# Shaping a nanobody against a Kosakonia DUF3085 protein

The surface this nanobody covers on its target, a DUF3085 domain-containing protein from Kosakonia, combines strands bearing several hydrophobic side chains with loops rich in acidic ones. All structures and binding effects here are computed, not measured.

Target sequence: MFGKKTFTAVCVKRLNEDEVLTLGVGDDAHDPQHFFIIGRFDEDDLAIDECIGFQSDDTAYELAAAIEAVTLSVDTLTIRLNEAAAHQAGYREYCAKISAVQNSGELKTALLELFAGSKVRLQL

Starting nanobody: EVQLVESGGGLVQPGGSLRLSCAASGFRVYANVISWVRQAPGKGLEWIGRINPFDSIDYNPSLKSLVTISRDNSKNTLYLQMNSLRAEDTATYYCATSKPGSTDPSDFDYWGQGTTVTVSS

Computed backbone of the complex, before any changes:
Amino acid sequence: MFGKKTFTAVCVKRLNEDEVLTLGVGDDAHDPQHFFIIGRFDEDDLAIDECIGFQSDDTAYELAAAIEAVTLSVDTLTIRLNEAAAHQAGYREYCAKISAVQNSGELKTALLELFAGSKVRLQL
Amino acid sequence: EVQLVESGGGLVQPGGSLRLSCAASGFRVYANVISWVRQAPGKGLEWIGRINPFDSIDYNPSLKSLVTISRDNSKNTLYLQMNSLRAEDTATYYCATSKPGSTDPSDFDYWGQGTTVTVSS
């Protein structure tokens, strides 16, 4: 049974480079101690959820099809991992406190784009 | 399987320019901290710089004016542009994965086999 990791985010970075979409959330842009990255690069022979990866400061590699649900509130962004990914990361949920993030208003649009066509449950 | 493969090395004249590539497989460059490191003949490892998932690039201050790090996420490839090359830039150049905050190459996890740059008349 894996728990929840909570950290205060000061950085949200949204990139769309070379047809790769990424959303990074972290406690520092230059030298983050706690963070996660969600990336998407569509490939013709893969199911949509296999094209979406999750990585954090607790994982050695990006984990494909790892995300079960995403909840965005006014002050938090929570990523819930499926059981297999939680075993690898050591946590079932990553909760980023986002009240200090200046550009947090971009999160809803970024998440809708990242998870378009996905089976992941979104509560935005 | 994690792999890093450097390429683009060779013989170049002083004052010349060269772009090195680091092709990654088994992980995504956009989600990792990746460094360039070099080792001159008979010398220790020298950290050149790194790029992190937040598009933040840090350089060794002594090399900052000579190098530029960039990446192409769709090709899963990291680049090192070197300009105004000097004989002391002769070295084997590596890319390696590192943890956030680390500039000590002895702590880096996965290494490529390196590509050799020789700066000579």
């Amino acid at each position: 049974m894996f728990g929840k990791k909570t950290f205060t985010a000061v950085c949200v970075k949204r990139l769309n480079e070379d047809e790769v979409l990424t959303l990074g959330v972290g406690d520092d842009a230059h030298d983050p101690q706690h963070f996660f990255i969600i990336g998407r690069f569509d490939e013709d022979d893969l199911a949509i959820d296999e094209c979406i990866g999750f990585q954090s400061d607790d994982t050695a590699y990006e984990l494909a099809a790892a995300i079960e649900a995403v909840t965005l509130s006014v002050d938090t962004l929570t990523i819930r991992l499926n059981e297999a990914a939680a075993h690898q990361a050591g946590y079932r949920e990553y909760c980023a406190k986002i009240s200090a993030v200046q550009n947090s208003g971009e999160l809803k649009t970024a998440l809708l784009e990242l998870f378009a066509g996905s089976k992941v449950r979104l509560q935005l | 399987e994690v792999q890093l493969v450097e390429s683009g090395g060779g013989l170049v004249q002083p004052g010349g320019s060269l772009r090195l590539s680091c092709a990654a497989s088994g992980f995504r460059v956009y989600a990792n901290v990746i460094s360039w490191v070099r080792q001159a003949p008979g010398k220790g490892l020298e950290w050149i710089g790194r790029i992190n998932p937040f598009d933040s690039i840090d350089y060794n201050p002594s090399l900052k004016s000579l190098v530029t790090i960039s990446r192409d996420n769709s090709k899963n490839t990291l680049y090192l542009q070197m300009n105004s090359l000097r004989a002391e830039d002769t070295a084997t150049y590596y890319c390696a994965t590192s943890k956030p905050g680390s500039t000590d190459p002895s702590d880096f996890d996965y290494w490529g086999q390196g590509t050799t740059v020789t700066v000579s008349s």

Numbering is sequential along each chain, not by an antibody scheme. Each candidate is compared with the working design, the best so far, and residues are the binder's unless assigned to the target.

## F54→A

F54→A: keep or toss? Toss; predicted binding worsens sharply. In CDR2, F54 lies against a broad target patch including C11, V25, P32, F35 and I37. Alanine leaves no reliable binding pose, probably because a methyl group cannot fill the ring's space.

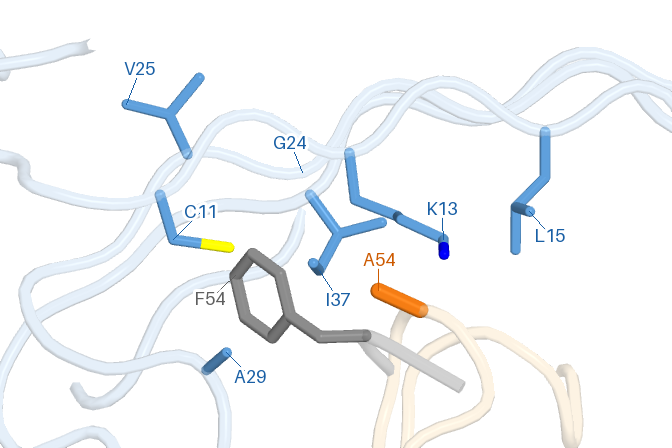
F54→A overlaid on the earlier pose, with the old side chain gray, the new one orange and target residues, including C11, V25 and I37, blue. Dashes in these pictures mark polar contacts in a single prediction; some don't hold up in repeat predictions, and the text doesn't count them.

## Y110→M

Does Y110→M weaken the interaction? No, the modelled interaction is essentially unaffected. This CDR3 position loses its hydrogen bond to target Y61, while P100 gains contact with target P32. The bond seems dispensable, but with no benefit from methionine, Y110 stays.

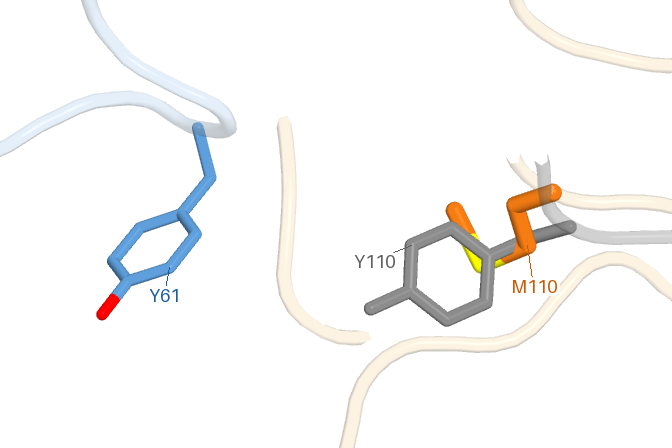
Y110→M beside target Y61.

## P53→D

If the binder carried P53→D, would binding get stronger? No, it is predicted to weaken greatly. P53 in CDR2 rests on target I37, and aspartate yields no dependable pose. Burying a charge against hydrophobic surface is probably too costly.

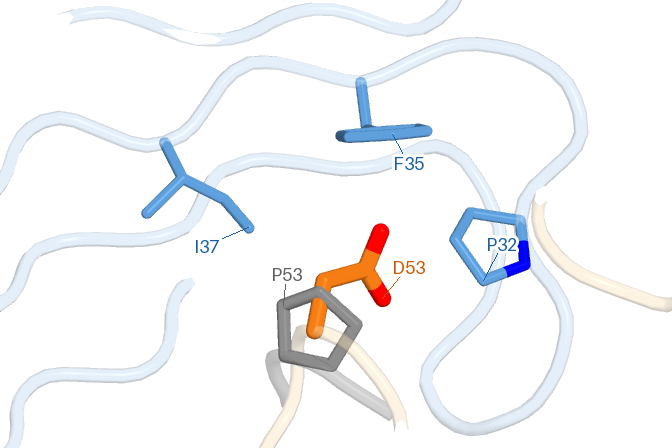
P53→D near target P32, F35 and I37.

## P100→K

Does P100→K disrupt association with the target? No, computed association improves. In CDR3, proline's contact with target F35 gives way to a hydrogen bond with the target's Q33 backbone, plausibly helped by lysine's reach. A31 gains contact with target I37 but loses its backbone hydrogen bond to target Q55. K100 joins the working design.

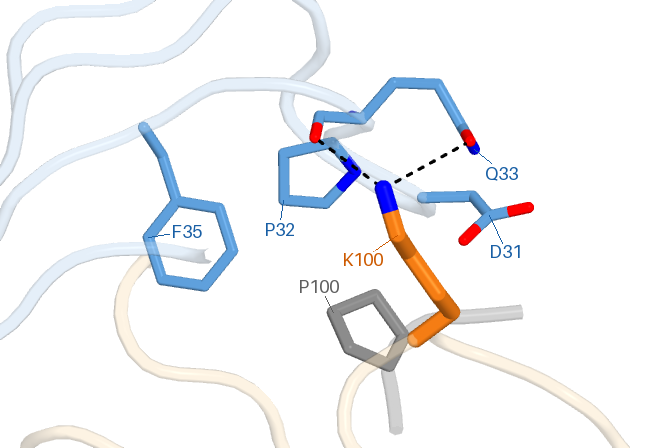
P100→K near target Q33 and F35.

## Y30→K and S56→T

Are Y30→K and S56→T bad news for binding? Yes, very bad news in the prediction. Y30 in CDR1 covers target V20, T22, I37 and G39 and hydrogen-bonds to target E62, while S56 in CDR2 hydrogen-bonds to target H30. The candidate cannot be placed reliably, and neither change can be blamed alone.

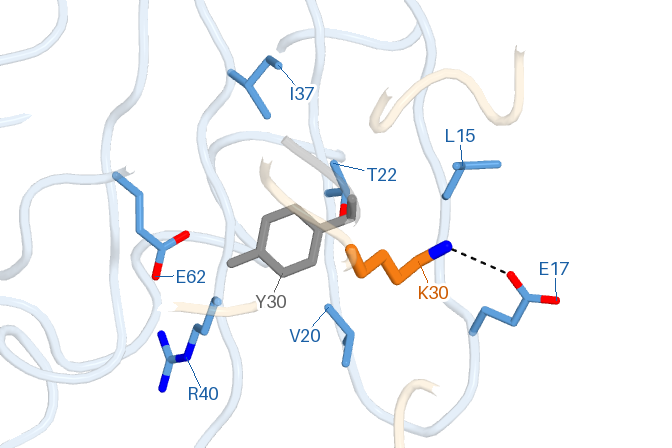
Y30→K near target V20, T22, I37 and E62.

## K100→G

Does K100→G impair binding? Yes, predicted binding is severely impaired. The hydrogen bond to target Q33 is exchanged for a backbone bond with target D57. Despite new contacts elsewhere, Y30, A31 and N52 each lose an interaction, so glycine's flexibility may unsettle the wider interface.

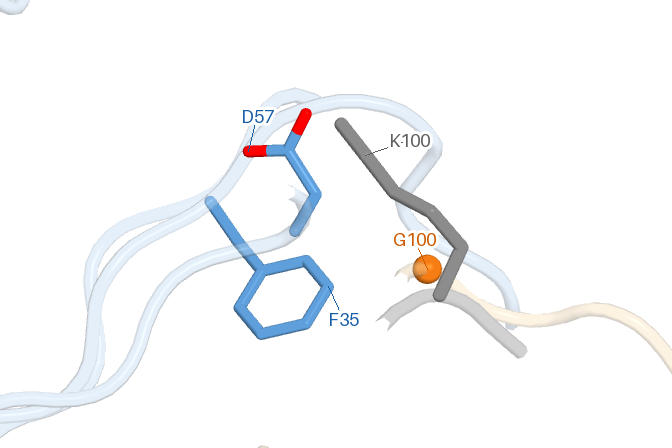
K100→G near target F35 and D57, with the old binder overlaid on the new pose.

## G26→L

G26→L: keep or toss? Either; computed binding is about the same. Both residues only graze target Y61 from CDR1, suggesting that leucine has little to grip. N73 loses a hydrogen bond to target E17 without evident cost. G26 stays.

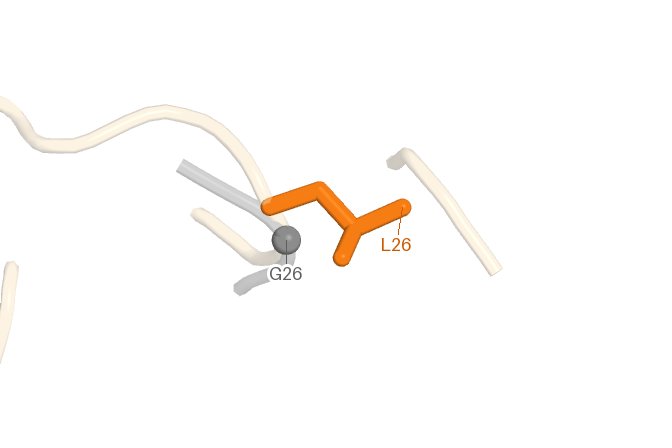
G26→L, with no target residue close enough to draw.

## P53→I and D55→G

Do P53→I and D55→G weaken the interaction? No, the modelled interaction tightens. I53 reaches target F35 as well as I37, taking over contacts that F54 gives up. G55 removes a negative charge near target E17, and A31 regains its backbone bond to target Q55. Better packing, less repulsion or both could explain the gain, and both CDR2 changes carry forward.

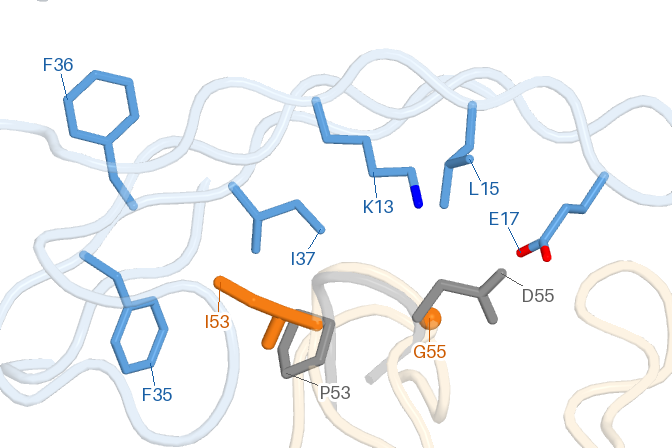
P53→I and D55→G near target L15, E17, F35 and I37.

## N32→Q and S106→L

If the binder carried N32→Q and S106→L, would binding get stronger? No, it is expected to stay about the same. Position 32 in CDR1 moves its hydrogen bond from target Q55 to the target's A60 backbone, and R28 loses its salt bridges. Neither residue at CDR3 position 106 engages the target steadily. The pair is set aside.

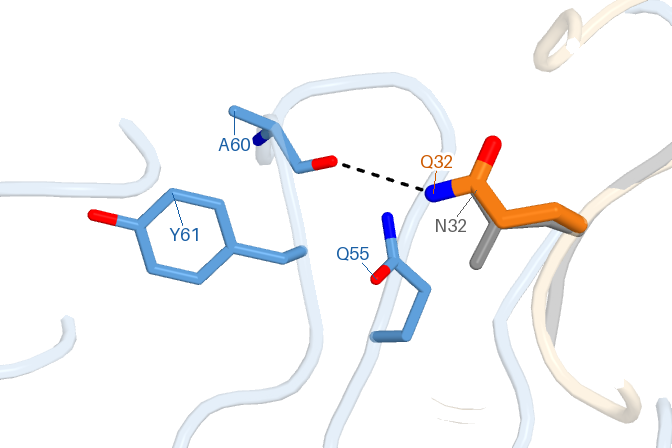
N32→Q near target Q55, A60 and Y61.

## A31→T

Does A31→T disrupt association? Yes, predicted association suffers. Threonine touches target Q55 and E62, but this CDR1 position loses its backbone hydrogen bond to Q55, and R28 loses its salt bridge to target E43. A branched side chain may be too bulky here.

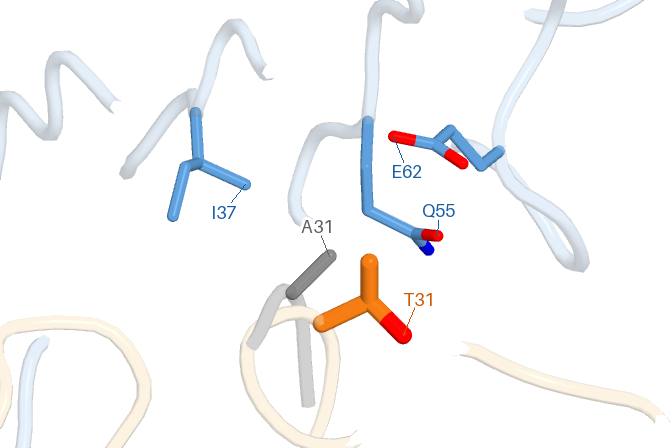
A31→T near target I37, Q55 and E62.

## F27→W and F54→R

Are F27→W and F54→R bad news for binding? Yes, computed binding is far worse, and no trustworthy pose emerges. F27 in CDR1 has no stable target contact, whereas F54 occupies a largely nonpolar patch that also includes target K13. Arginine seems ill suited there, although this pair does not isolate its effect.

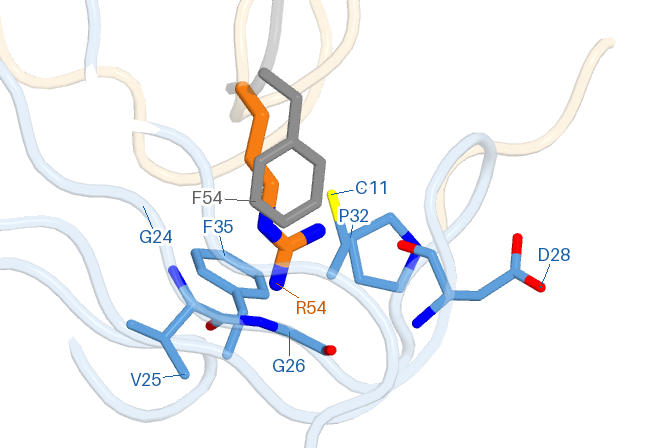
F54→R overlaid on the earlier pose, near target C11, V25 and P32.

## N52→S and F54→Y

Do N52→S and F54→Y impair binding? Yes, predicted binding falls steeply. In CDR2, serine loses asparagine's hydrogen bonds to the target backbone at A29 and H30. Tyrosine keeps much of the ring's packing and hydrogen-bonds to the target's G26 backbone, but loses target V25. Either change could be responsible.

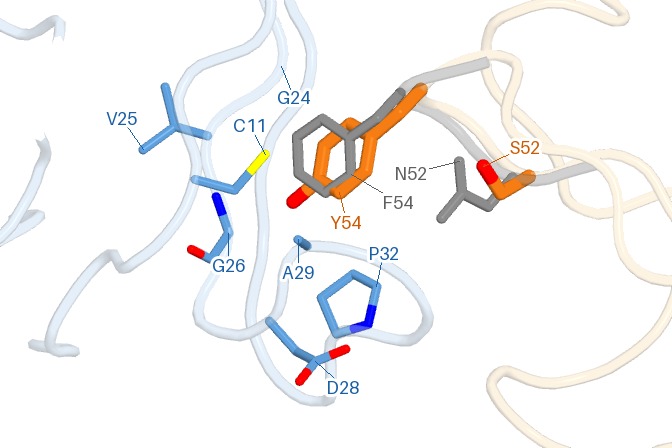
N52→S and F54→Y near target V25, G26 and A29.

## Y30→R

Y30→R: keep or toss? Toss; modelled binding is much worse, with no credible pose. Arginine could in principle pair with target E62, but it probably cannot replace tyrosine's ring against target V20, T22, I37 and G39.

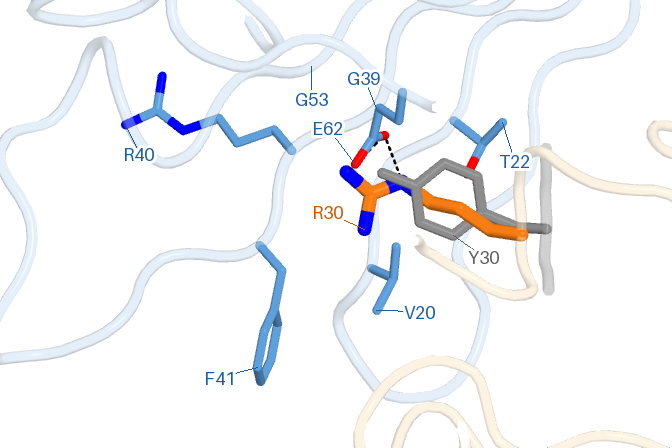
Y30→R near target V20, T22 and E62.

## Y30→L

Does Y30→L weaken the interaction? Yes, it greatly weakens the computed interaction. Leucine keeps target V20 and T22 but loses I37, G39 and the hydrogen bond to E62. R28's salt bridges and A31's backbone bond also go, despite gains elsewhere. Hydrophobicity alone appears insufficient here.

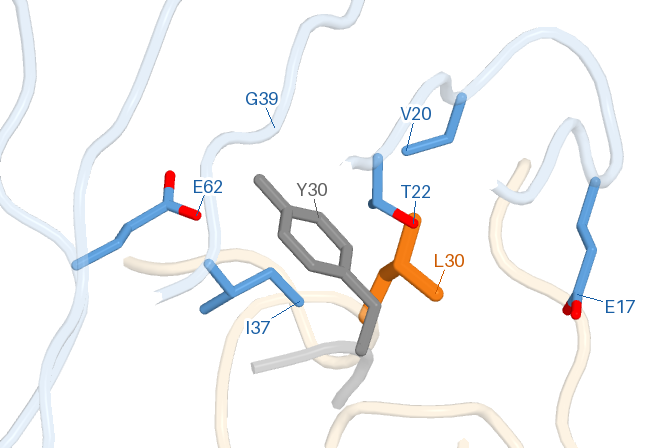
Y30→L near target V20, T22, I37 and E62.

## N52→D

If the binder carried N52→D, would binding get stronger? No, it is predicted to weaken instead. The hydrogen bonds to the target's A29 and H30 backbone disappear, probably because aspartate matches asparagine's size but lacks its donor group. D58 also loses its bond to target H30, and R28 its salt bridge to target E43.

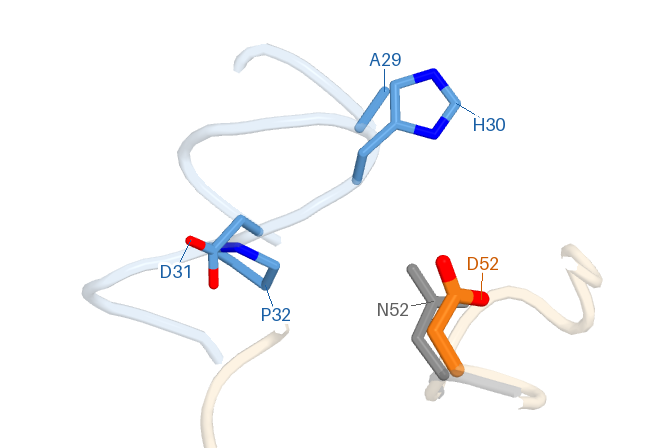
N52→D near target A29, H30 and D31.

## Y30→S

Does Y30→S disrupt association? Yes, modelled association is badly disrupted. Of tyrosine's partners, serine retains only target V20. The binder shifts, separating A31 from target Q55 and breaking N52's bond to target A29, which suggests that the ring helps set the binder's orientation.

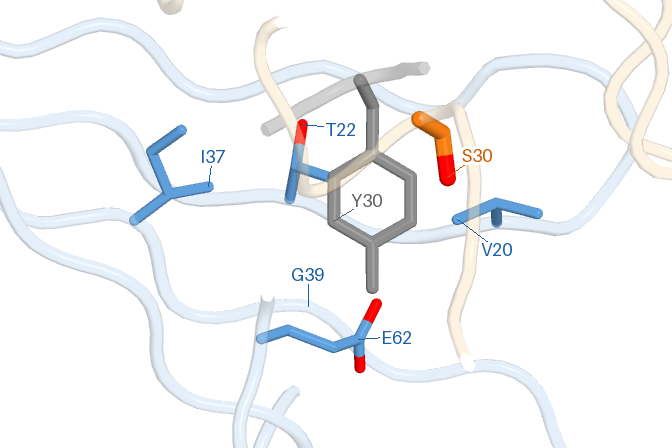
Y30→S near target V20, I37 and E62.

## S56→L

Is S56→L bad news for binding? No, the prediction is good news. Serine, which in the working design hydrogen-bonds to the target's A29 backbone, gives way to a leucine lying against target H30. Covering the histidine may be worth more than that polar contact. L56 is kept.

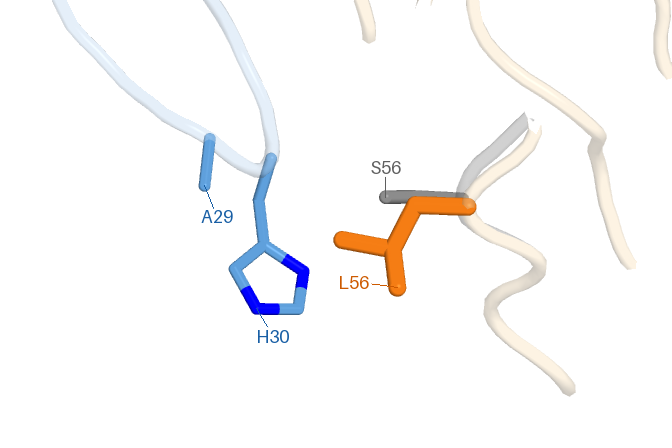
S56→L beside target A29 and H30.

## G55→M and K100→S

Do G55→M and K100→S impair binding? Yes, predicted binding is impaired. Methionine adds packing against target L15 and E17, but serine gives up lysine's contact with target Q33 and only skims target D31. D58 also loses its bond to target H30. The two effects cannot be separated, and neither change is kept.

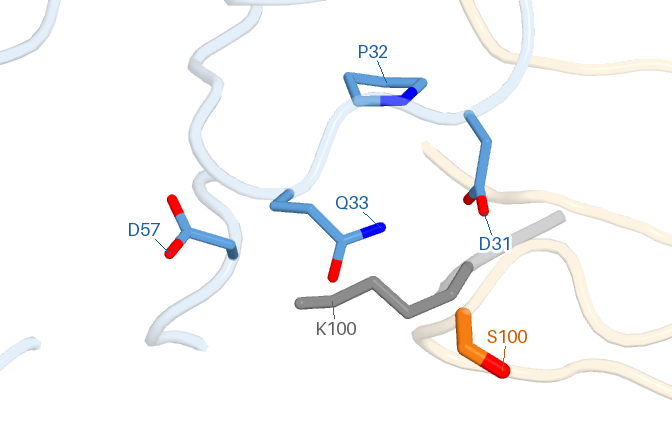
K100→S near target D31, Q33 and D57.

## What this target wants

The best design carries P53→I, D55→G, S56→L and P100→K. It is predicted to bind far better than the start, with a confidently modelled interface.

Final sequence: EVQLVESGGGLVQPGGSLRLSCAASGFRVYANVISWVRQAPGKGLEWIGRINIFGLIDYNPSLKSLVTISRDNSKNTLYLQMNSLRAEDTATYYCATSKKGSTDPSDFDYWGQGTTVTVSS

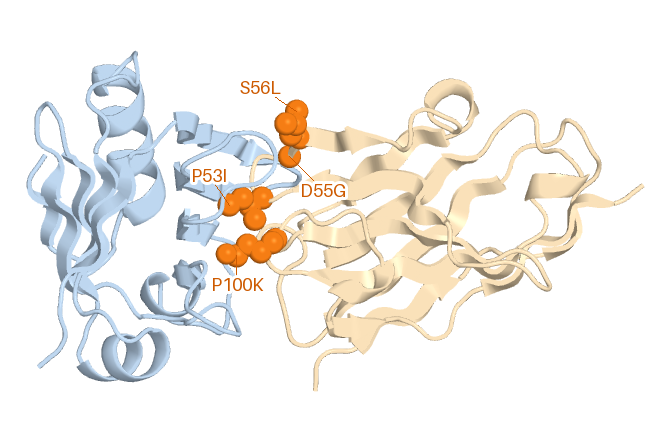
The final complex, with the target pale blue, the binder pale orange and side chains that differ from the start as orange spheres.

The predictions favor two aromatic anchors. Tyrosine at 30 both covers the target's strands and hydrogen-bonds to its E62, while phenylalanine at 54 fills the patch around target C11, V25 and P32. Supporting them are a small alanine at 31, asparagine at 52 for the target's loop backbone, leucine at 56 against target H30 and a long lysine at 100 reaching target Q33. Hydrophobic isoleucine at 53 and uncharged glycine at 55 are favored as a pair.

The predictions argue against shrinking or charging either anchor, placing aspartate at 52 or 53, and using threonine at 31 or glycine at 100. The hydrophobic replacements tried at peripheral positions 26, 106 and 110 bring no predicted gain.